# Side-chain swaps in a nanobody modelled against an ArsR family regulator

The starting design is a 120-residue nanobody (VHH) that meets its target, an ArsR family transcriptional regulator from Alphaproteobacteria, through all three CDR loops. All structures and binding effects described here come from computation alone, not from measurement.

Target sequence: MTEGFRDFTAESRRVFILRLLVEDGGSLNESVIFRGSEHGFSKRTTRDEIRADLDLLRERGCVTEEWFKGKLRVVSITDRGTDAAQGKIFVAGVEQSRWEDR

Starting nanobody sequence: QVQLQESGGGLVQAGGSLRLSCAASGSTARLGSFGWYRQAPGKQRELLASIYNIGLILYADSVKDRFTISRDNAKNTVYLQINSLKPEDTAVYYCNSKGLGRDGTTLNYWGQGTQVTVSS

Predicted structure:
């Protein structure tokens, strides 16, 4: 019993975030992740949702973070996060699906 | 290895336009995004525009009304149309591309730059 609820929309958004990081060289700042999610996942995406997603992905070992000048969060994908983006492993809170030829 | 080659720079009068090109060659399959930057003498390099595989395009506020980034995937080439040029746009313009290698390494490539000089 590792979770009480599943939010399938958030799980799908989180794998989308990991795939976005893979496509842009493994690191992006939070604002680009937000605008990329708004553009490619859902126009209704909020910054609070993205912040929560990034916290969960960090807690699961899928990303690391660094704060530039104390105000700008820069997020970097890990090997575990790359495997999750590709659907190779299961990570709680992240949709597992095959990312074709990636 | 990826090589990025910028072209299309030159001397132009204020109010003119140029189209910069960034041709990518080599092992380009794992590149995910392209960006255009510029650097004027004595200033820090600034991001002007980015284009991502998901179709997201971002512009710096300073250029959003005058510059247009586009991509031709068949030619592995990214363009920057720069219109209504001002003397303060004088700089070396650089192309950048990022991706993630098969071994998990970050790919981050820069071109050599192309000079844009705007005369009054």
């Amino acid at each position: 019993m590792t979770e009480g609820f599943r939010d399938f929309t958030a799980e799908s958004r989180r794998v989308f975030i990991l795939r976005l990081l893979v496509e842009d060289g493994g690191s992006l700042n939070e604002s680009v992740i937000f605008r990329g999610s708004e553009h490619g996942f859902s126009k209704r995406t909020t910054r609070d949702e993205i912040r929560a997603d990034l916290d969960l992905l960090r807690e699961r070992g899928c990303v690391t973070e660094e704060w530039f000048k104390g105000k700008l969060r820069v997020v970097s994908i890990t090997d575990r996060g790359t495997d999750a983006a590709q659907g190779k492993i299961f990570v709680a809170g992240v949709e597992q699906s095959r990312w074709e030829d990636r | 290895q990826v090589q990025l080659q910028e072209s299309g720079g030159g001397l132009v009068q204020a109010g003119g336009s140029l189209r910069l090109s960034c041709a990518a060659s080599g092992s380009t399959a794992r590149l995910g995004s392209f960006g255009w930057y510029r650097q004027a003498p004595g200033k820090q390099r600034e991001l002007l525009a980015s284009i991502y595989n998901i179709g997201l395009i971002l512009y710096a506020d300073s250029v959003k009304d005058r510059f247009t980034i586009s991509r031709d995937n068949a030619k592995n080439t990214v363009y920057l149309q720069i219109n209504s040029l001002k003397p303060e746009d004088t700089a070396v313009y650089y192309c950048n591309s990022k991706g993630l290698g098969r071994d998990g390494t970050t790919l981050n490539y820069w071109g050599q730059g192309t000079q844009v000089t705007v005369s009054s």

Residues are numbered sequentially along each chain, not by an antibody scheme. In CDR1, the binder's S33 rests against the target's D24 and hydrogen-bonds to it. CDR2 covers a largely helical surface: Y52 lies against the target's D24 and V32, N53 against E23, I54 against L20, G36 and H39, L56 against R35 and H39, and L58 against V32 and R35. Both I54 and L56 also make backbone hydrogen bonds to H39. In CDR3, L100 touches the target's V22, while T106 sits against the loop residue G25 and hydrogen-bonds to its backbone.

Each variant carries one swap in the binder and is compared with the incumbent, the best design up to that point, which is initially the starting design.

1. The binder with Y to T at position 52 is predicted to be a far weaker hit than the incumbent. The tyrosine in CDR2 spans the target's D24 and V32, whereas the threonine variant cannot be placed reliably on the target, so its contacts cannot be read. A short, branched side chain probably lacks the reach and broad face that the ring offers these helical residues. Y52 stays.

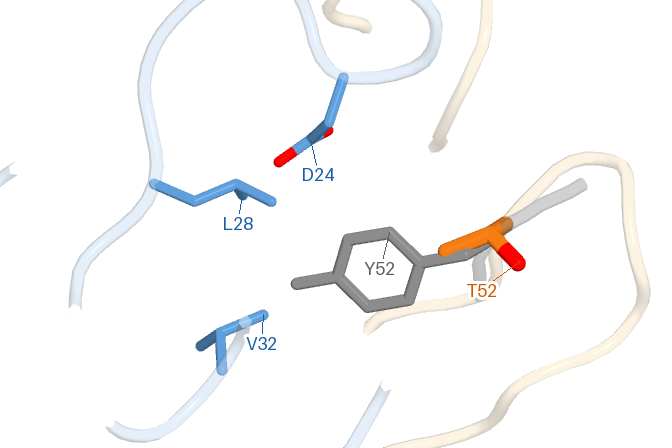
Y to T at position 52, laid onto the earlier design's pose near the target's D24, L28 and V32, with the old side chain gray, the new one orange and target residues blue. In every panel, a dashed line is a polar contact in that particular model; the description keeps to bonds found in a majority of the models.

2. L to I at position 100 appears detrimental to predicted binding. Leucine at this CDR3 position lies against the target's V22, and isoleucine touches G25 instead. The two are equally large and similarly hydrophobic, which points to shape: branching next to the backbone may keep isoleucine from reaching the valine. The incumbent is unchanged.

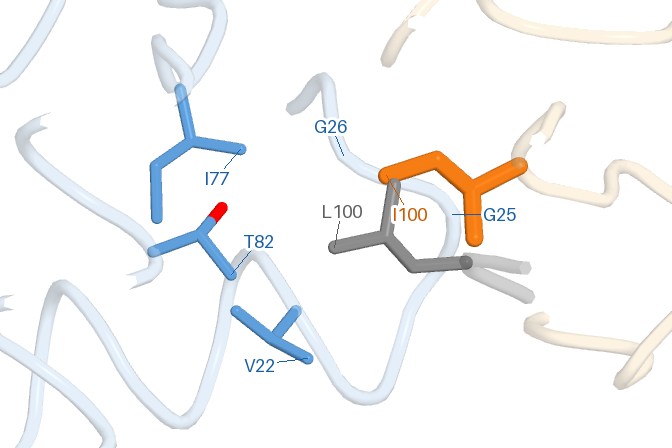
L to I at position 100, shown with the target's V22, G25, G26, I77 and T82.

3. The binder with G to N at position 99 is predicted to outbind the incumbent. The glycine only grazes the target's V22, E23 and G25, and the asparagine only grazes G25. The gains lie elsewhere: the binder's N53 acquires a backbone hydrogen bond to the target's D24, and L100 settles against G25 and G26. Since asparagine allows fewer backbone conformations than glycine, it may steady CDR3 in a shape that presents the neighbouring leucine well. This variant becomes the incumbent.

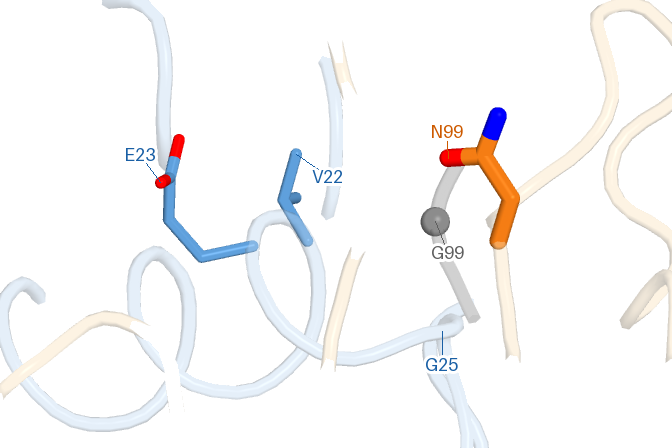
G to N at position 99, shown with the target's V22, E23 and G25.

4. With L to Y at position 31, the binder is expected to associate about as readily as the incumbent. This CDR1 leucine has only a glancing contact with the target's E23, and the tyrosine makes no consistent contact with the target. The position seems peripheral, so the larger ring has little to gain or disturb. The swap is not carried forward.

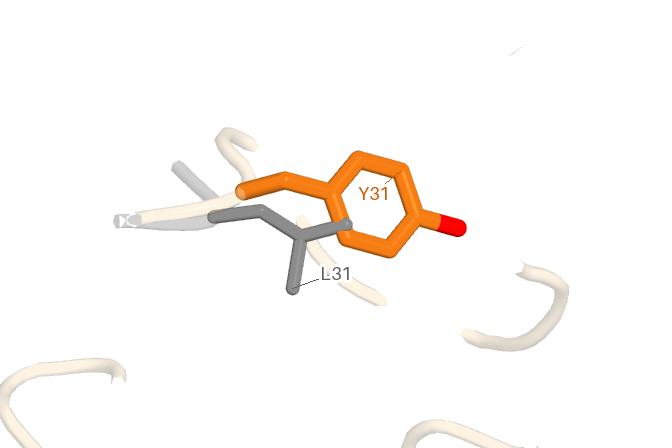
L to Y at position 31, with no target residue close enough to be drawn.

5. With G to K at position 32, computed binding comes out weaker than for the incumbent. The CDR1 glycine just brushes the target's E23 and D24. Lysine lies against E23, and the binder's S33 and N53 gain hydrogen bonds to D24 and E23, respectively. However, N53 loses its backbone-mediated bonds to E23 and D24, and L100 leaves G26. A positive charge looks well suited to these acidic residues, but making room for the long side chain apparently costs more than it returns. G32 is retained.

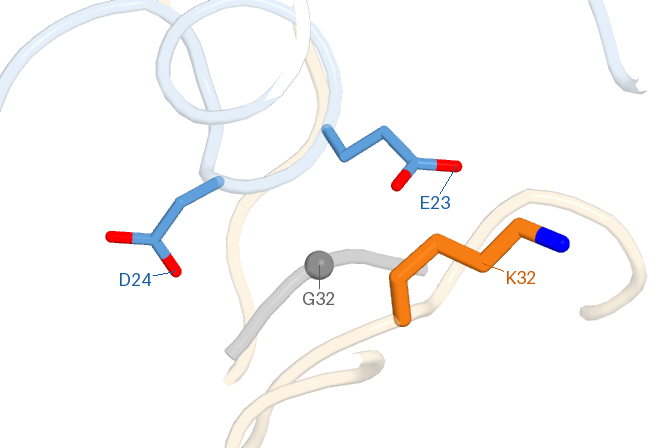
G to K at position 32, shown with the target's E23 and D24.

6. For the variant with S to A at position 33, modelled binding is stronger than that of the incumbent. Both residues rest against the target's D24 and make a backbone hydrogen bond to it, so the serine hydroxyl is evidently dispensable. The contacts themselves do not explain the gain. This variant, carrying A33 and N99, becomes the incumbent.

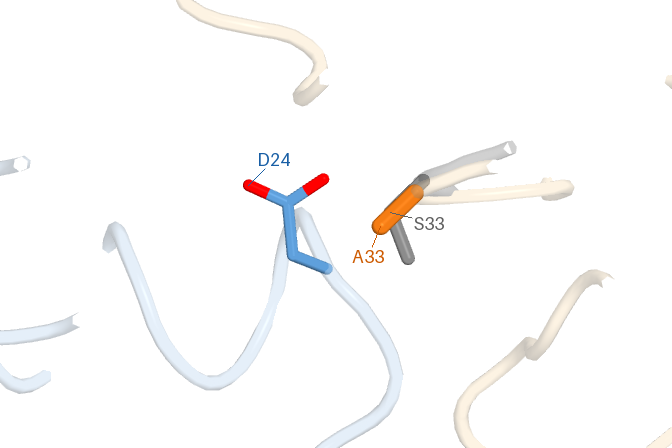
S to A at position 33, shown with the target's D24.

7. The binder with N to G at position 99 is a far weaker predicted hit than the incumbent. The swap restores the original glycine while keeping A33. Either residue only skims the target's G25, yet with glycine the binder's A33 no longer rests against D24, K98 loses a hydrogen bond to the backbone of S27, and L100 loses I77. Asparagine is thus favored with either serine or alanine at position 33, consistent with an indirect role in organizing CDR3. N99 stays.

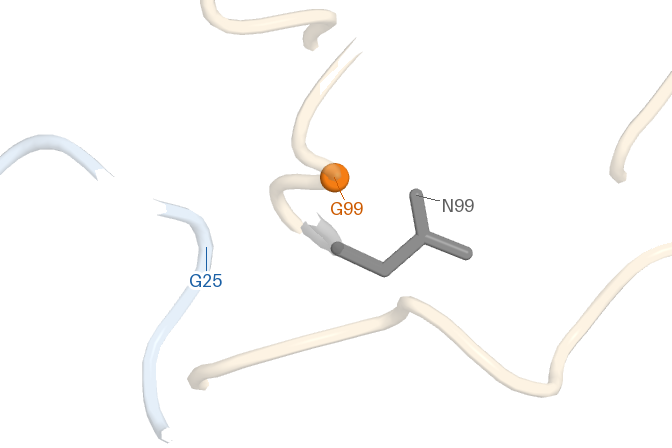
N to G at position 99, shown with the target's G25.

8. L to R at position 100 appears highly detrimental to computed binding. In the incumbent, leucine nestles among the target's V22, G25, G26 and I77. Arginine keeps I77 and reaches a salt bridge with D79 and a hydrogen bond to T82, but gives up V22 and both glycines. The binder also loses the close fit of A33 against D24 and the bond from K98 to S27. The new polar contacts, which must compete with water, seem a poor exchange for a snug nonpolar fit. The swap is discarded.

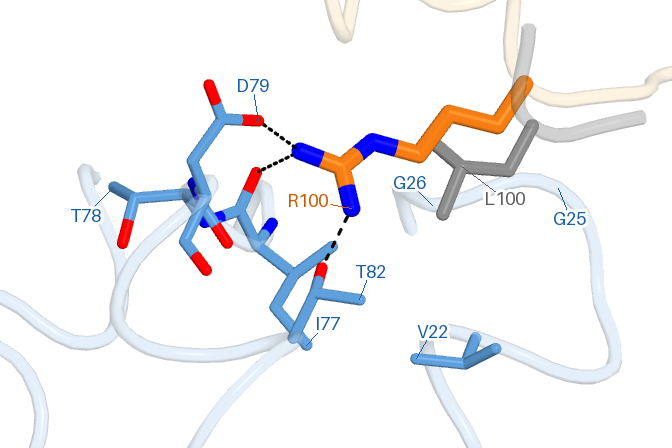
L to R at position 100, shown with the target's V22, G25, G26, I77, D79 and T82.

9. The binder with G to F at position 32 is predicted to underperform the incumbent by a wide margin. Glycine sits at the edge of contact with the target's E23 and D24, and with phenylalanine no dependable binding arrangement emerges. As with lysine, the likely difficulty is space, and a rigid ring has fewer ways to bend aside. The incumbent stands.

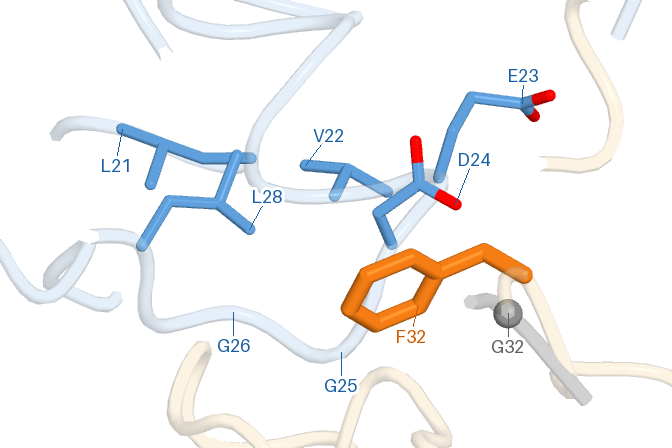
G to F at position 32, laid onto the earlier design's pose beside the target's L21 to G26 and L28.

10. With G to K at position 55, the binder is expected to associate far less readily than the incumbent. Both residues make only marginal contact with the target's H39, and the binder's T106, over in CDR3, no longer lies against G25. These changes hardly explain so large an effect. Position 55 falls between I54 and L56, which both engage H39, and glycine may permit a CDR2 turn that other residues strain. G55 is kept.

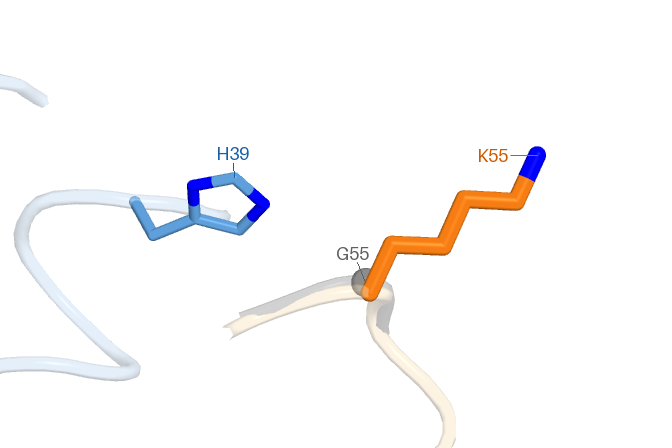
G to K at position 55, shown with the target's H39.

11. With Y to L at position 52, predicted binding comes out much weaker than for the incumbent. The tyrosine here covers the target's D24, L28 and V32, while leucine keeps D24 and V32 but misses L28. The binder's L58 picks up V32, and L100 loses G25. Taken with the threonine variant, this suggests that the site needs the length and flat surface of the ring, and that hydrophobicity alone is insufficient. Y52 again stays.

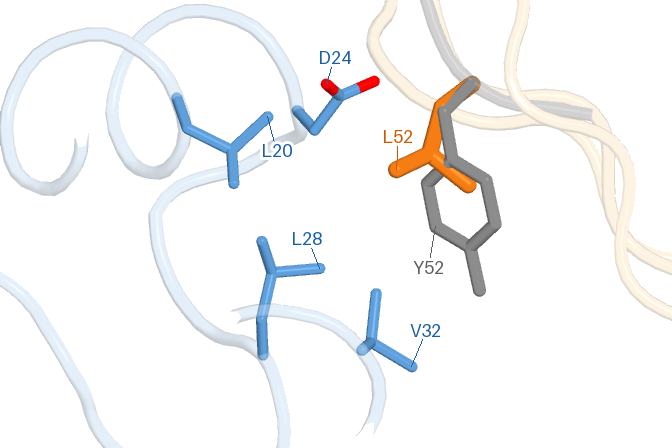
Y to L at position 52, shown with the target's L20, D24, L28 and V32.

12. For the variant with A to N at position 33, modelled binding is on par with that of the incumbent. Asparagine preserves the close contact and backbone hydrogen bond with the target's D24 and adds a bond to that residue's backbone. Meanwhile, the binder's K98 loses its bond to S27, and the gain and loss may cancel. Since asparagine matches alanine, neither small size nor lack of polarity readily explains alanine's advantage over serine. A33 is retained.

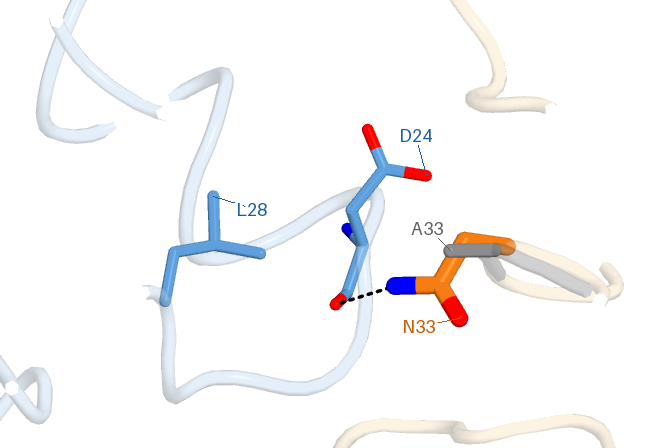
A to N at position 33, shown with the target's D24 and L28.

13. The binder with G to H at position 55 is predicted to be a much weaker hit than the incumbent. Like glycine, histidine scarcely meets the target's H39, and the binder's T106 again loses its snug contact with G25. Chemically different side chains giving the same pattern supports the inference that this position needs glycine's backbone freedom. The swap is not adopted.

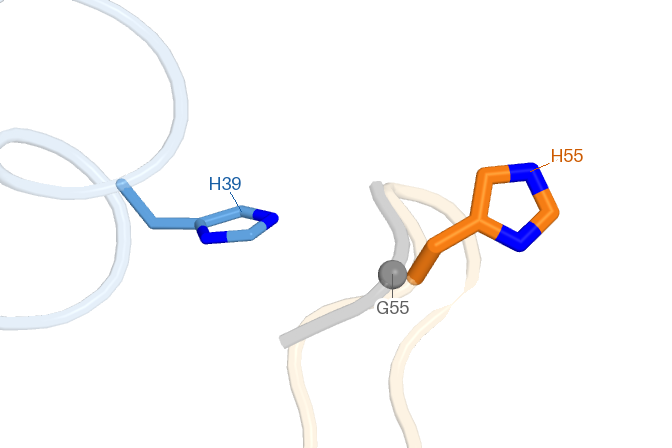
G to H at position 55, shown with the target's H39.

14. L to A at position 100 appears strongly detrimental to modelled binding. Of leucine's partners on the target, alanine retains G25 and loses V22, G26 and I77. The binder's K98 also releases the backbone of S27, and T106 no longer rests against G25. A methyl group seems too small to fill the site, which may loosen the rest of CDR3. Isoleucine, arginine and alanine all lack the contact with V22, and L100 remains.

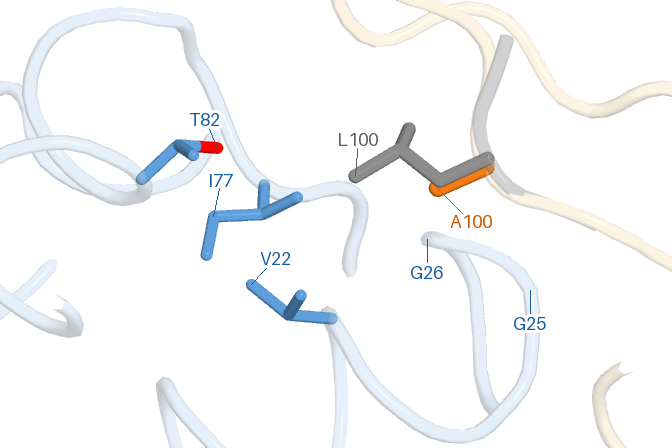
L to A at position 100, shown with the target's V22, G25, G26, I77 and T82.

15. The binder with N to D at position 53 is expected to underperform the incumbent badly. This CDR2 asparagine hydrogen-bonds to the backbone of the target's E23 and makes a backbone bond to D24. Aspartate has a backbone bond to E23 and a salt bridge to the target's R102, but the binder shifts position: A33 loses its hold on D24, and Y52 leaves V32. Aspartate lacks the amide's hydrogen-bond donor and brings negative charge beside two acidic residues, either of which could drive the shift. N53 is kept.

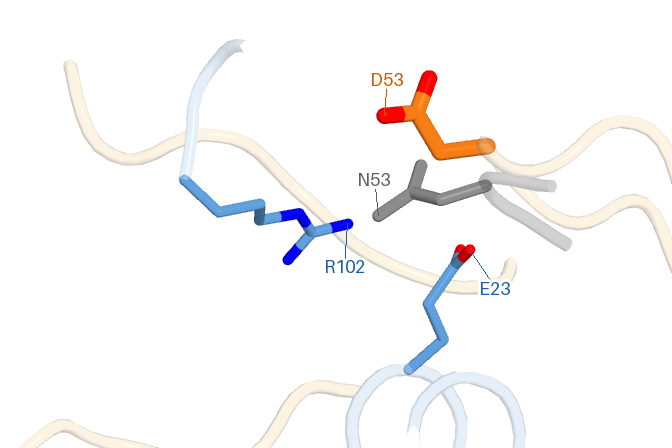
N to D at position 53, with the old binder laid onto the new pose near the target's E23 and R102.

16. With G to Y at position 32, the binder is predicted to associate much less readily than the incumbent. Glycine's light touch on the target's E23 and D24 gives way to a complex too uncertain to interpret, as it does with phenylalanine. The added hydroxyl offers no rescue, and all three replacements fit the view that there is little room for a large side chain here. G32 stays.

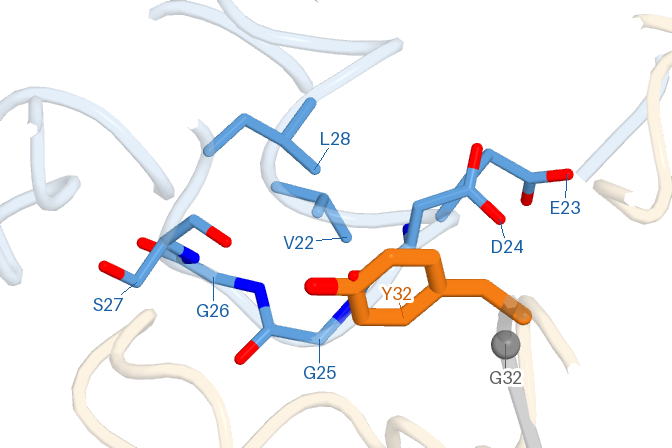
G to Y at position 32, laid onto the earlier design's pose beside the target's V22 to L28.

17. With L to Y at position 56, computed binding comes out far weaker than for the incumbent. The CDR2 leucine lies across the target's R35 and H39, a helical turn apart, whereas tyrosine touches only R35. Other binder residues also lose close contacts: L58 with R35, A33 with D24, and L100 with V22. The bulkier ring probably fits this helix face poorly and unsettles the wider interface. L56 is retained.

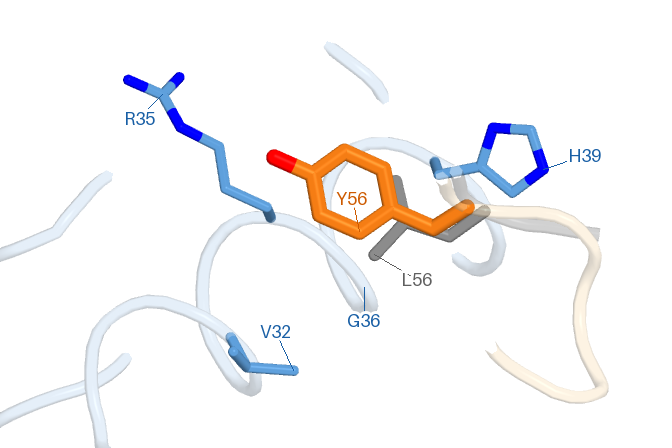
L to Y at position 56, shown with the target's V32, R35, G36 and H39.

The best design overall is variant 6, which combines G to N at position 99 with S to A at position 33. Its predicted binding is far stronger than that of the starting design, and its interface is modelled with confidence.

Final nanobody sequence: QVQLQESGGGLVQAGGSLRLSCAASGSTARLGAFGWYRQAPGKQRELLASIYNIGLILYADSVKDRFTISRDNAKNTVYLQINSLKPEDTAVYYCNSKNLGRDGTTLNYWGQGTQVTVSS

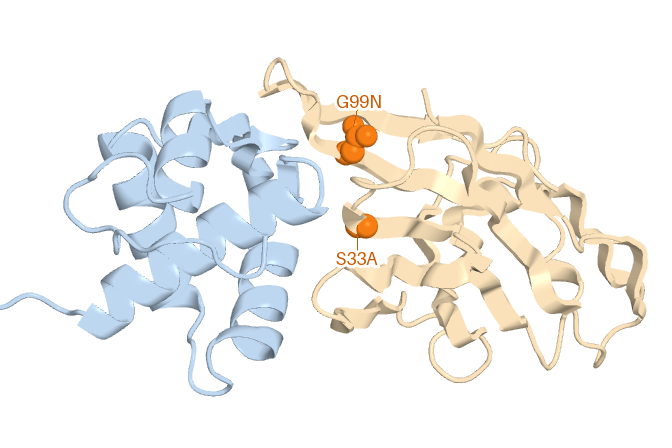
The whole final complex, with the target pale blue, the binder pale orange and the side chains that differ from the start as orange spheres.

For this target, the predictions favor a close fit around its V22 to L28 stretch and along the helix face from V32 to H39. The binder's side chains that carry this fit are a large aromatic at 52 (tyrosine, over D24, L28 and V32), a neutral amide at 53 (beside E23 and D24), leucine at 56 (across R35 and H39) and leucine at 100 (among V22, G25, G26 and I77). The binder's I54, L58, K98 and T106 also contribute contacts but are untested, as is its R30, which sits near the like-charged R102 of the target.

Positions with little direct contact matter too. The predictions favor glycine at 32 and 55, asparagine over glycine at 99, and alanine or asparagine at 33, while position 31 accepts leucine or tyrosine. They disfavor bulk at 32, 55 and 56, smaller side chains at 52, negative charge at 53, and a shorter, differently branched or charged residue at 100. In these models, a new salt bridge does not compensate for losing the close fit already in place.